Designing a minibinder for a DUF2380 domain-containing protein

The target, from Rhodobacterales, possibly one domain of the full protein: MRRLLILLLLLAGPASAEDLWNGRTAAFFGLTFIDTSTEGALNGKRADEAERIERAERQAADAFAAHGVELLDLAPVAEDLARIRNPATCGGCELRMARALGADYAVVGEVQKVSNLILAMNLYVKEVSTGRQIRGQAVDIRGNTDESWQRGMRYILERNIFR

The starting binder, 93 residues long: QPISEEFIKRVLGPEVSVYLKHFDVEDVNPEKNSYAAIITFPKEGDPEERVREILSLLGREVAKRGFRVRVLKDNVLFKKGDSYVLEVDFVPQ

Predicted starting complex, target first:
Amino acid sequence: MRRLLILLLLLAGPASAEDLWNGRTAAFFGLTFIDTSTEGALNGKRADEAERIERAERQAADAFAAHGVELLDLAPVAEDLARIRNPATCGGCELRMARALGADYAVVGEVQKVSNLILAMNLYVKEVSTGRQIRGQAVDIRGNTDESWQRGMRYILERNIFR
Amino acid sequence: QPISEEFIKRVLGPEVSVYLKHFDVEDVNPEKNSYAAIITFPKEGDPEERVREILSLLGREVAKRGFRVRVLKDNVLFKKGDSYVLEVDFVPQ
């Protein structure tokens, strides 16, 4: 009864969401802010947008912790990370750094400001051992407010990452 | 699609460029099925008069499609080299 059918049964069962997260480790390299707006070109960086980045990073970190994922200290790769403009577009440097930390996952995000009305938020999770993206969601955000950023990140975390 | 970049270009003429985004995810954006546009037009004449003309033309045309034009107070018009940039949205009536 456990002969050749055991091999087929091992291929048939998807892991539950809890099996993906609880007891795993991740390297979270934060959210890169990309300002391509006309306002940004004229007026420069805004302190409220820097604070929204930090809040969105905490919101994501808290959600990973709430699902039993330990976020590893980035100190061992801090000098490497400091040379990287955007971990999401570095040709796999986020996987290299996460591997050096011994993490199960690499987590990277981006916020693009196209205008004060149009933003996009992106967050993805890659499995370090395979380099495969196991979760990822981009969402368009209407408006540039604390509430619109919080909704965007909540949607990504609840509807995709931890669904 | 009720609102498109091609539609806006037909209304305003070939000298404008348009970047348009549709927002249809209710959980993220409370004003479901809305659009935001970035309209770039050349510096010719009085920019405030041109903006009023653009908003009037778009207002009439999007109303036929069940939308209204809304311009947010803070960031509607910018200079950019030889052009102006207008930010505007279209919300369901």

The target's site includes strand residues V114, S115, I118 and V139 to R142, with loop residues R46, N116 and L117. Helices contribute T38, E39 and L42, along with R151, G152, R154, Y155 and R159.

All structures and binding outcomes here come from prediction, not measurement. Each design makes swaps in the template, the best binder so far, and is compared with it.

1. With V to S at position 28 and N to S at position 29, is the binder predicted to attach better? No, less well. In this binder loop, V28 packs against target V139 and Y155, while N29 hydrogen-bonds to the backbone of target D140 and R142. S28 reaches the D140 backbone but gives up the packing, and S29 only grazes R142. The small serines probably leave too much surface uncovered.

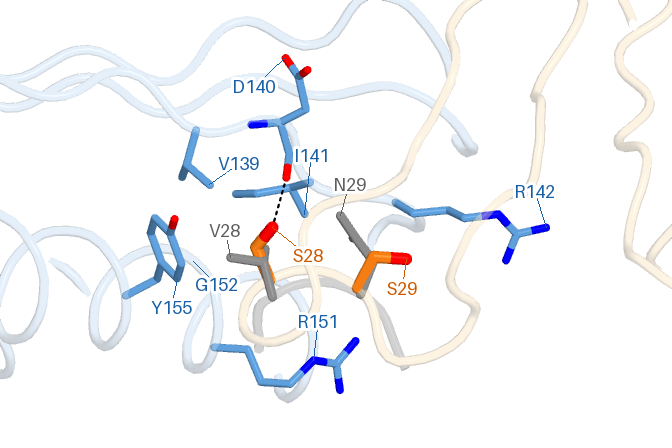
V to S at position 28 and N to S at position 29 near target V139, D140, R142 and Y155, with old side chains gray, new ones orange and target residues blue. Each close-up shows one of several predicted models, with close polar atoms joined by dashes; the discussion ignores those that don't recur across predictions.

2. Would N to P at position 29 with E to K at position 87 be expected to raise or lower binding? Lower it greatly. The variant has no reliable pose, so its contacts are unknown. Proline lacks the amide side chain of binder N29, and lysine reverses a strand charge beside target S115. Either could be responsible.

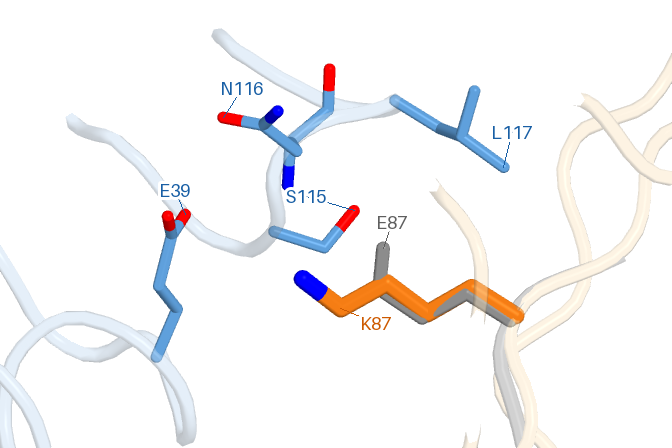
E to K at position 87, laid onto the template's pose, near target E39, S115 and N116.

3. Is a design with D to E at position 27 and V to I at position 28 predicted to bind less well? No, it binds better in the model. Binder E27 keeps the salt bridge to target R159 and the packing on Y155. Binder I28 still meets target V139 and Y155 and here reaches I141 too. Slightly longer side chains of the same chemistry may fit more snugly. Both swaps enter the template.

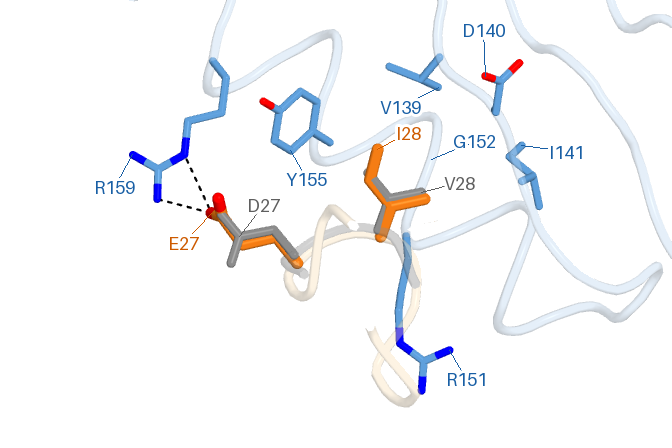
D to E at position 27 and V to I at position 28 near target V139, I141, Y155 and R159.

4. Is Y to M at position 19 with N to Y at position 75 bad news for binding? Yes, predicted binding suffers. On the binder's first strand, Y19 covers target V114 and I118, but M19 meets only V114. Loop position 75 makes no lasting contact either way, so losing the broad ring is the likelier cause.

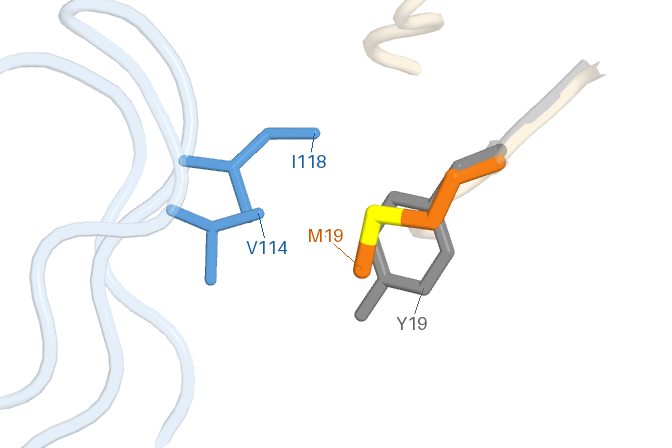
Y to M at position 19 near target V114 and I118.

5. After F to R at position 78 and E to Y at position 87, does the modelled binder attach better? No, less well. Binder F78, on the fourth strand, lies against target T38, E39 and L42, whereas R78 finds no stable contact. Binder Y87 gains a hydrogen bond to target E39 and packing on L117, but loses the glutamate's bond to the N116 backbone. The gains apparently fail to cover the losses.

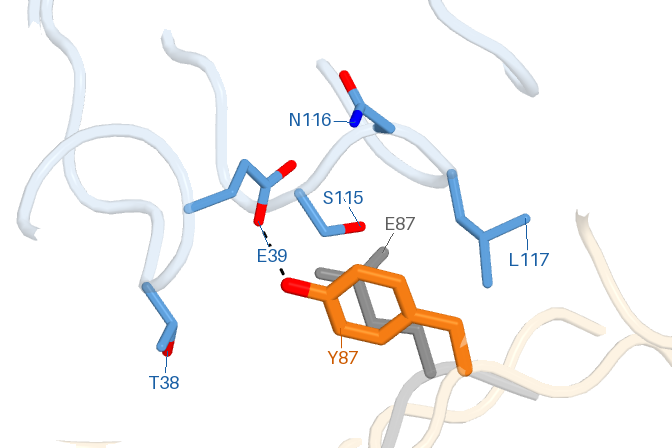
E to Y at position 87 near target E39, S115, N116 and L117.

6. Should V to N at position 25 with V to I at position 88 raise or lower predicted binding? Raise it. Binder N25, in the loop, keeps valine's packing on target Y155 and adds a hydrogen bond to it, as suits a tyrosine's mix of ring and polar group. Strand position 88 only brushes target L117 before and after, so the new bond is the more plausible source. Both swaps join the template.

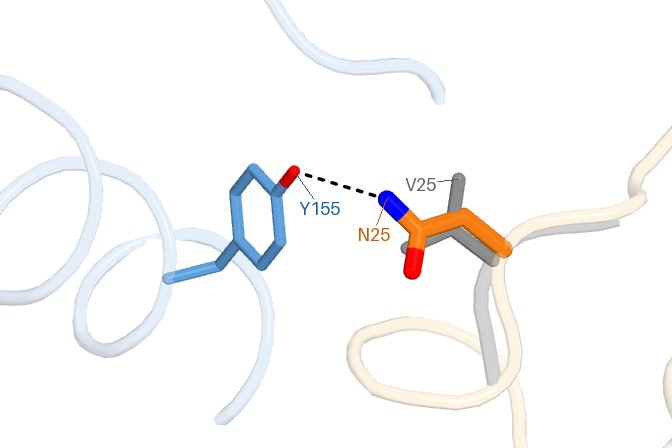
V to N at position 25 near target Y155.

7. Does K to Y at position 21 with K to F at position 79 weaken predicted binding? Yes, sharply. Binder Y21, on the first strand, still packs on target I118 and D140, but cannot form lysine's salt bridge with D140. Position 79 remains at the fringe, while binder K80 and V85 lose touch with target T38. The missing charge pair probably matters, though that shift may contribute.

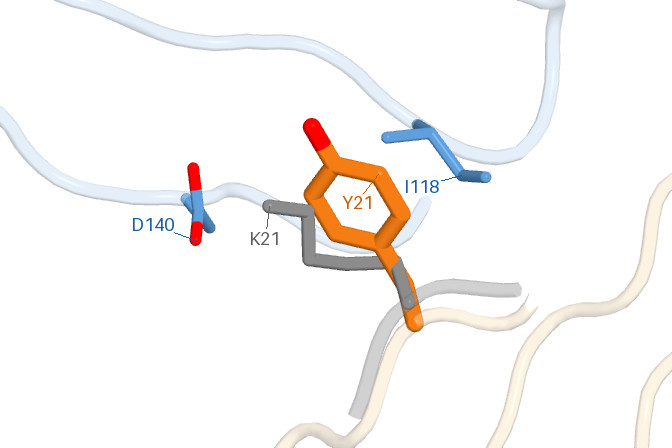
K to Y at position 21 near target I118 and D140.

8. Is N to F at position 25 with I to W at position 28 bad news? Yes, predicted binding suffers badly, and no dependable pose emerges. In the template, both binder residues lie against target Y155, and the I28 backbone hydrogen-bonds to target R151. Two large rings may crowd this loop, and phenylalanine cannot supply asparagine's side-chain hydrogen bond.

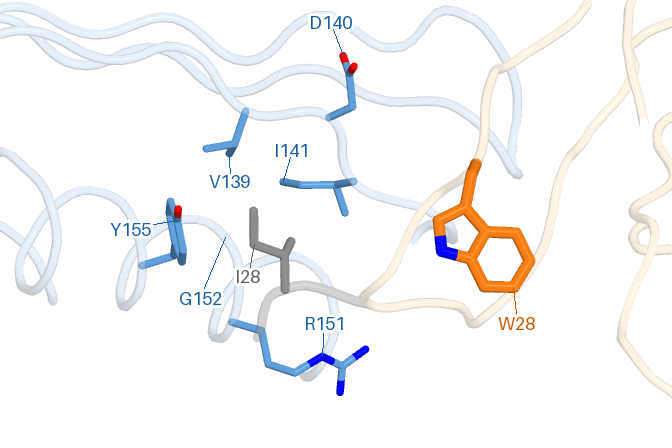
I to W at position 28, laid onto the template's pose, near target V139, R151 and Y155.

9. With E to F at position 27 and F to R at position 78, is attachment expected to improve? No, it is expected to weaken. Binder F27 packs on target Y155 and R159 but forfeits the salt bridge. This time binder R78 touches target T38 and E39, yet it again misses L42. Each swap seems to remove a good chemical match, one charged and one hydrophobic.

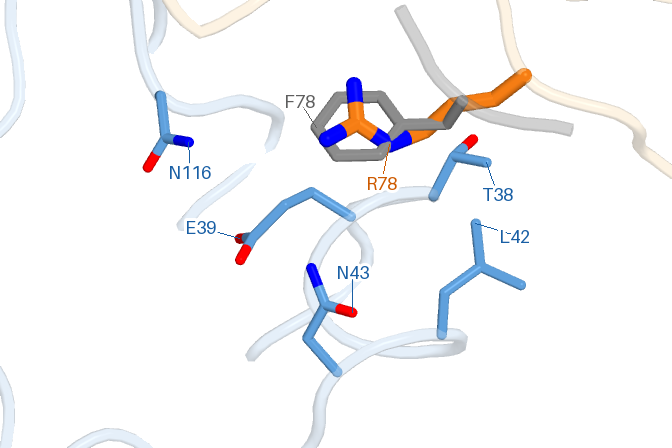
F to R at position 78 near target T38, E39 and L42.

10. Would N to R at position 25 with S to A at position 34 raise or lower binding? Lower it, the model says. Binder R25 merely skims target Q137, V139 and Y155, without asparagine's hydrogen bond. On the binder's second strand, A34 still touches target R142 but lacks the hydroxyl that bonds to it. Either lost bond could explain the drop.

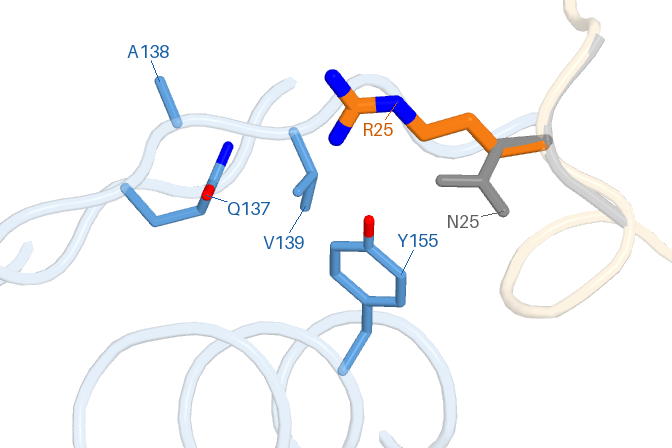
N to R at position 25 near target Q137, V139 and Y155.

11. Does a design with A to V at position 36 and E to K at position 87 bind less well? Yes, far less well by prediction. Binder V36, on the second strand, meets target L117 and I118 as alanine does. Binder K87 forms a salt bridge with target E39 but leaves S115 and the N116 backbone. Binder I38 also loses target V114 and S115, suggesting that the sheet sits differently, a cost the new salt bridge does not offset.

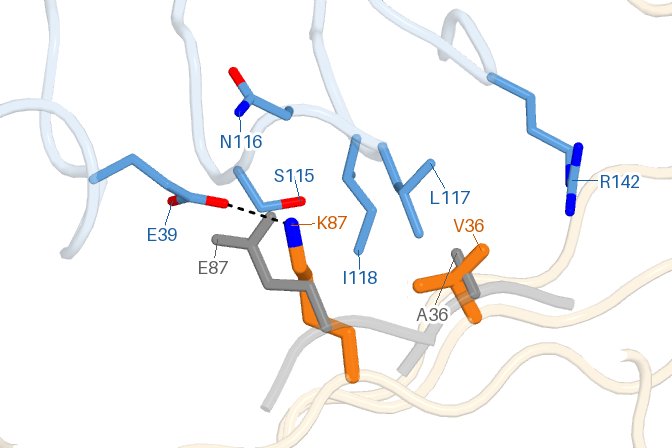
A to V at position 36 and E to K at position 87 near target E39, S115, L117 and I118.

12. Is Y to M at position 19 with N to D at position 29 bad news for binding? Yes, computed binding falls. Binder M19 again misses target I118. Binder D29 gains a salt bridge with target R142 but loses the backbone hydrogen bonds to D140 and R142, and binder S34 loses its bond to R142. Unlike asparagine, aspartate has no side-chain donor, which may matter along this strand.

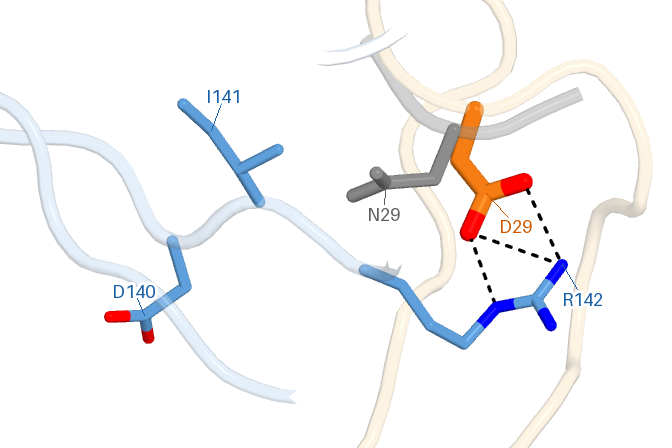
N to D at position 29 near target D140, I141 and R142.

13. After I to M at position 28 and E to Y at position 87, is the binder predicted to attach better? No, much less well. Binder M28 extends to target I141 and G152, but the backbone bond to R151 disappears, as does binder N29's bond to target D140. Binder Y87 again trades the target's N116 backbone for E39. The longer methionine may displace the loop, though the swaps share the suspicion.

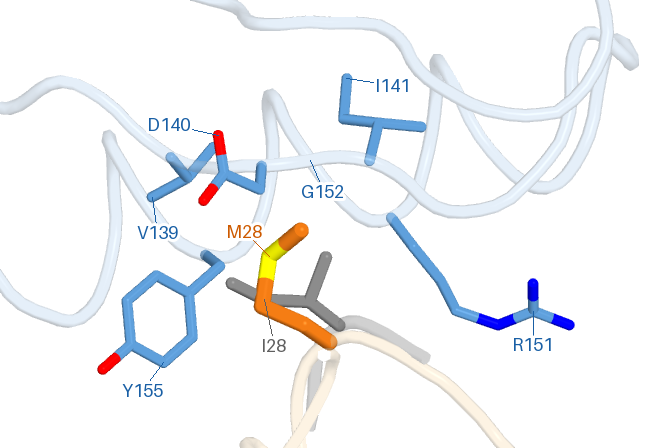
I to M at position 28 near target V139, I141, G152 and Y155.

14. Would K to A at position 21 with F to Q at position 23 raise or lower predicted binding? Lower it steeply. Binder A21 keeps target I118 but loses D140. Binder F23, on the same strand, spans target I118 and D140 to R142. Q23 hydrogen-bonds to the D140 backbone and to R142 but leaves I118 and I141, and binder N29 loses its backbone partners. The new polar contacts seem a poor exchange for a ring and a salt bridge.

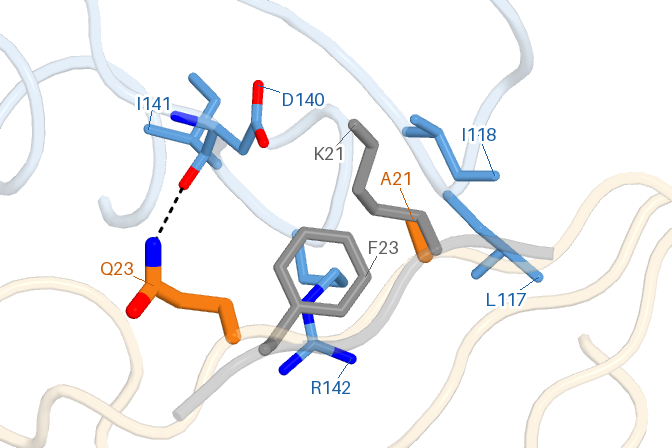
K to A at position 21 and F to Q at position 23 near target I118, D140, I141 and R142.

15. Does F to Q at position 23 with V to I at position 85 reduce predicted binding? Yes, heavily. Binder I85, on the fifth strand, touches target T38 just as valine does. Binder Q23 again bonds to the target's D140 backbone while the ring's packing and N29's bonds vanish. With K21 retained and a mild partner swap, this points more firmly to the loss of F23.

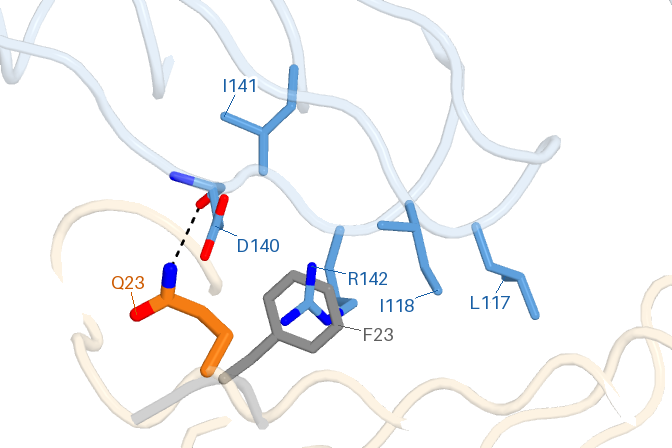
F to Q at position 23 near target I118, D140, I141 and R142.

The best binder overall is design 6, which differs from the start by N25, E27, I28 and I88. It is predicted to bind far better than the starting design, with a confidently modelled interface.

Its sequence: QPISEEFIKRVLGPEVSVYLKHFDNEEINPEKNSYAAIITFPKEGDPEERVREILSLLGREVAKRGFRVRVLKDNVLFKKGDSYVLEIDFVPQ

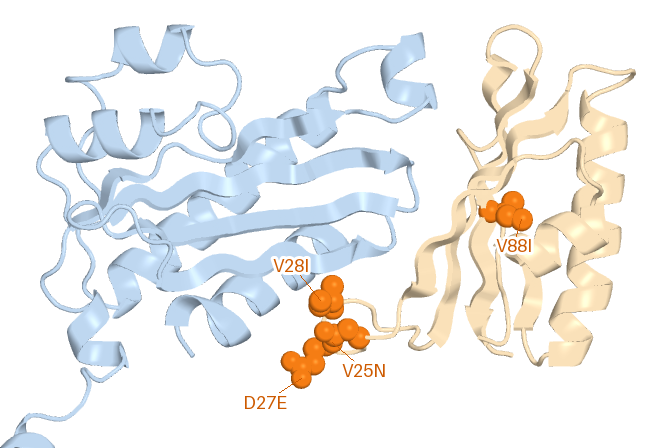
The final complex, with the target pale blue, the binder pale orange and side chains that differ from the start as orange spheres.

What does this target want? Since the swaps come in pairs, each position's role is an inference. The predictions favor aromatic rings on the binder's strands: Y19 over target V114 and I118, F23 over target I118 and I141, and F78 against target T38 and L42. They favor a positive charge at binder position 21 for target D140 and a negative one at 27 for target R159.

In the binder's loop, they favor N25 bonding to target Y155, a medium-sized, branched I28 against target V139 and Y155, and N29 along the target's D140 to R142 backbone. Binder S34 facing target R142 and E87 facing the target's N116 backbone also look worth keeping.

The predictions discourage replacing those rings with flexible or polar side chains, putting bulky residues at binder positions 25 and 28, and giving up backbone hydrogen bonds for new side-chain contacts with target E39 or R142.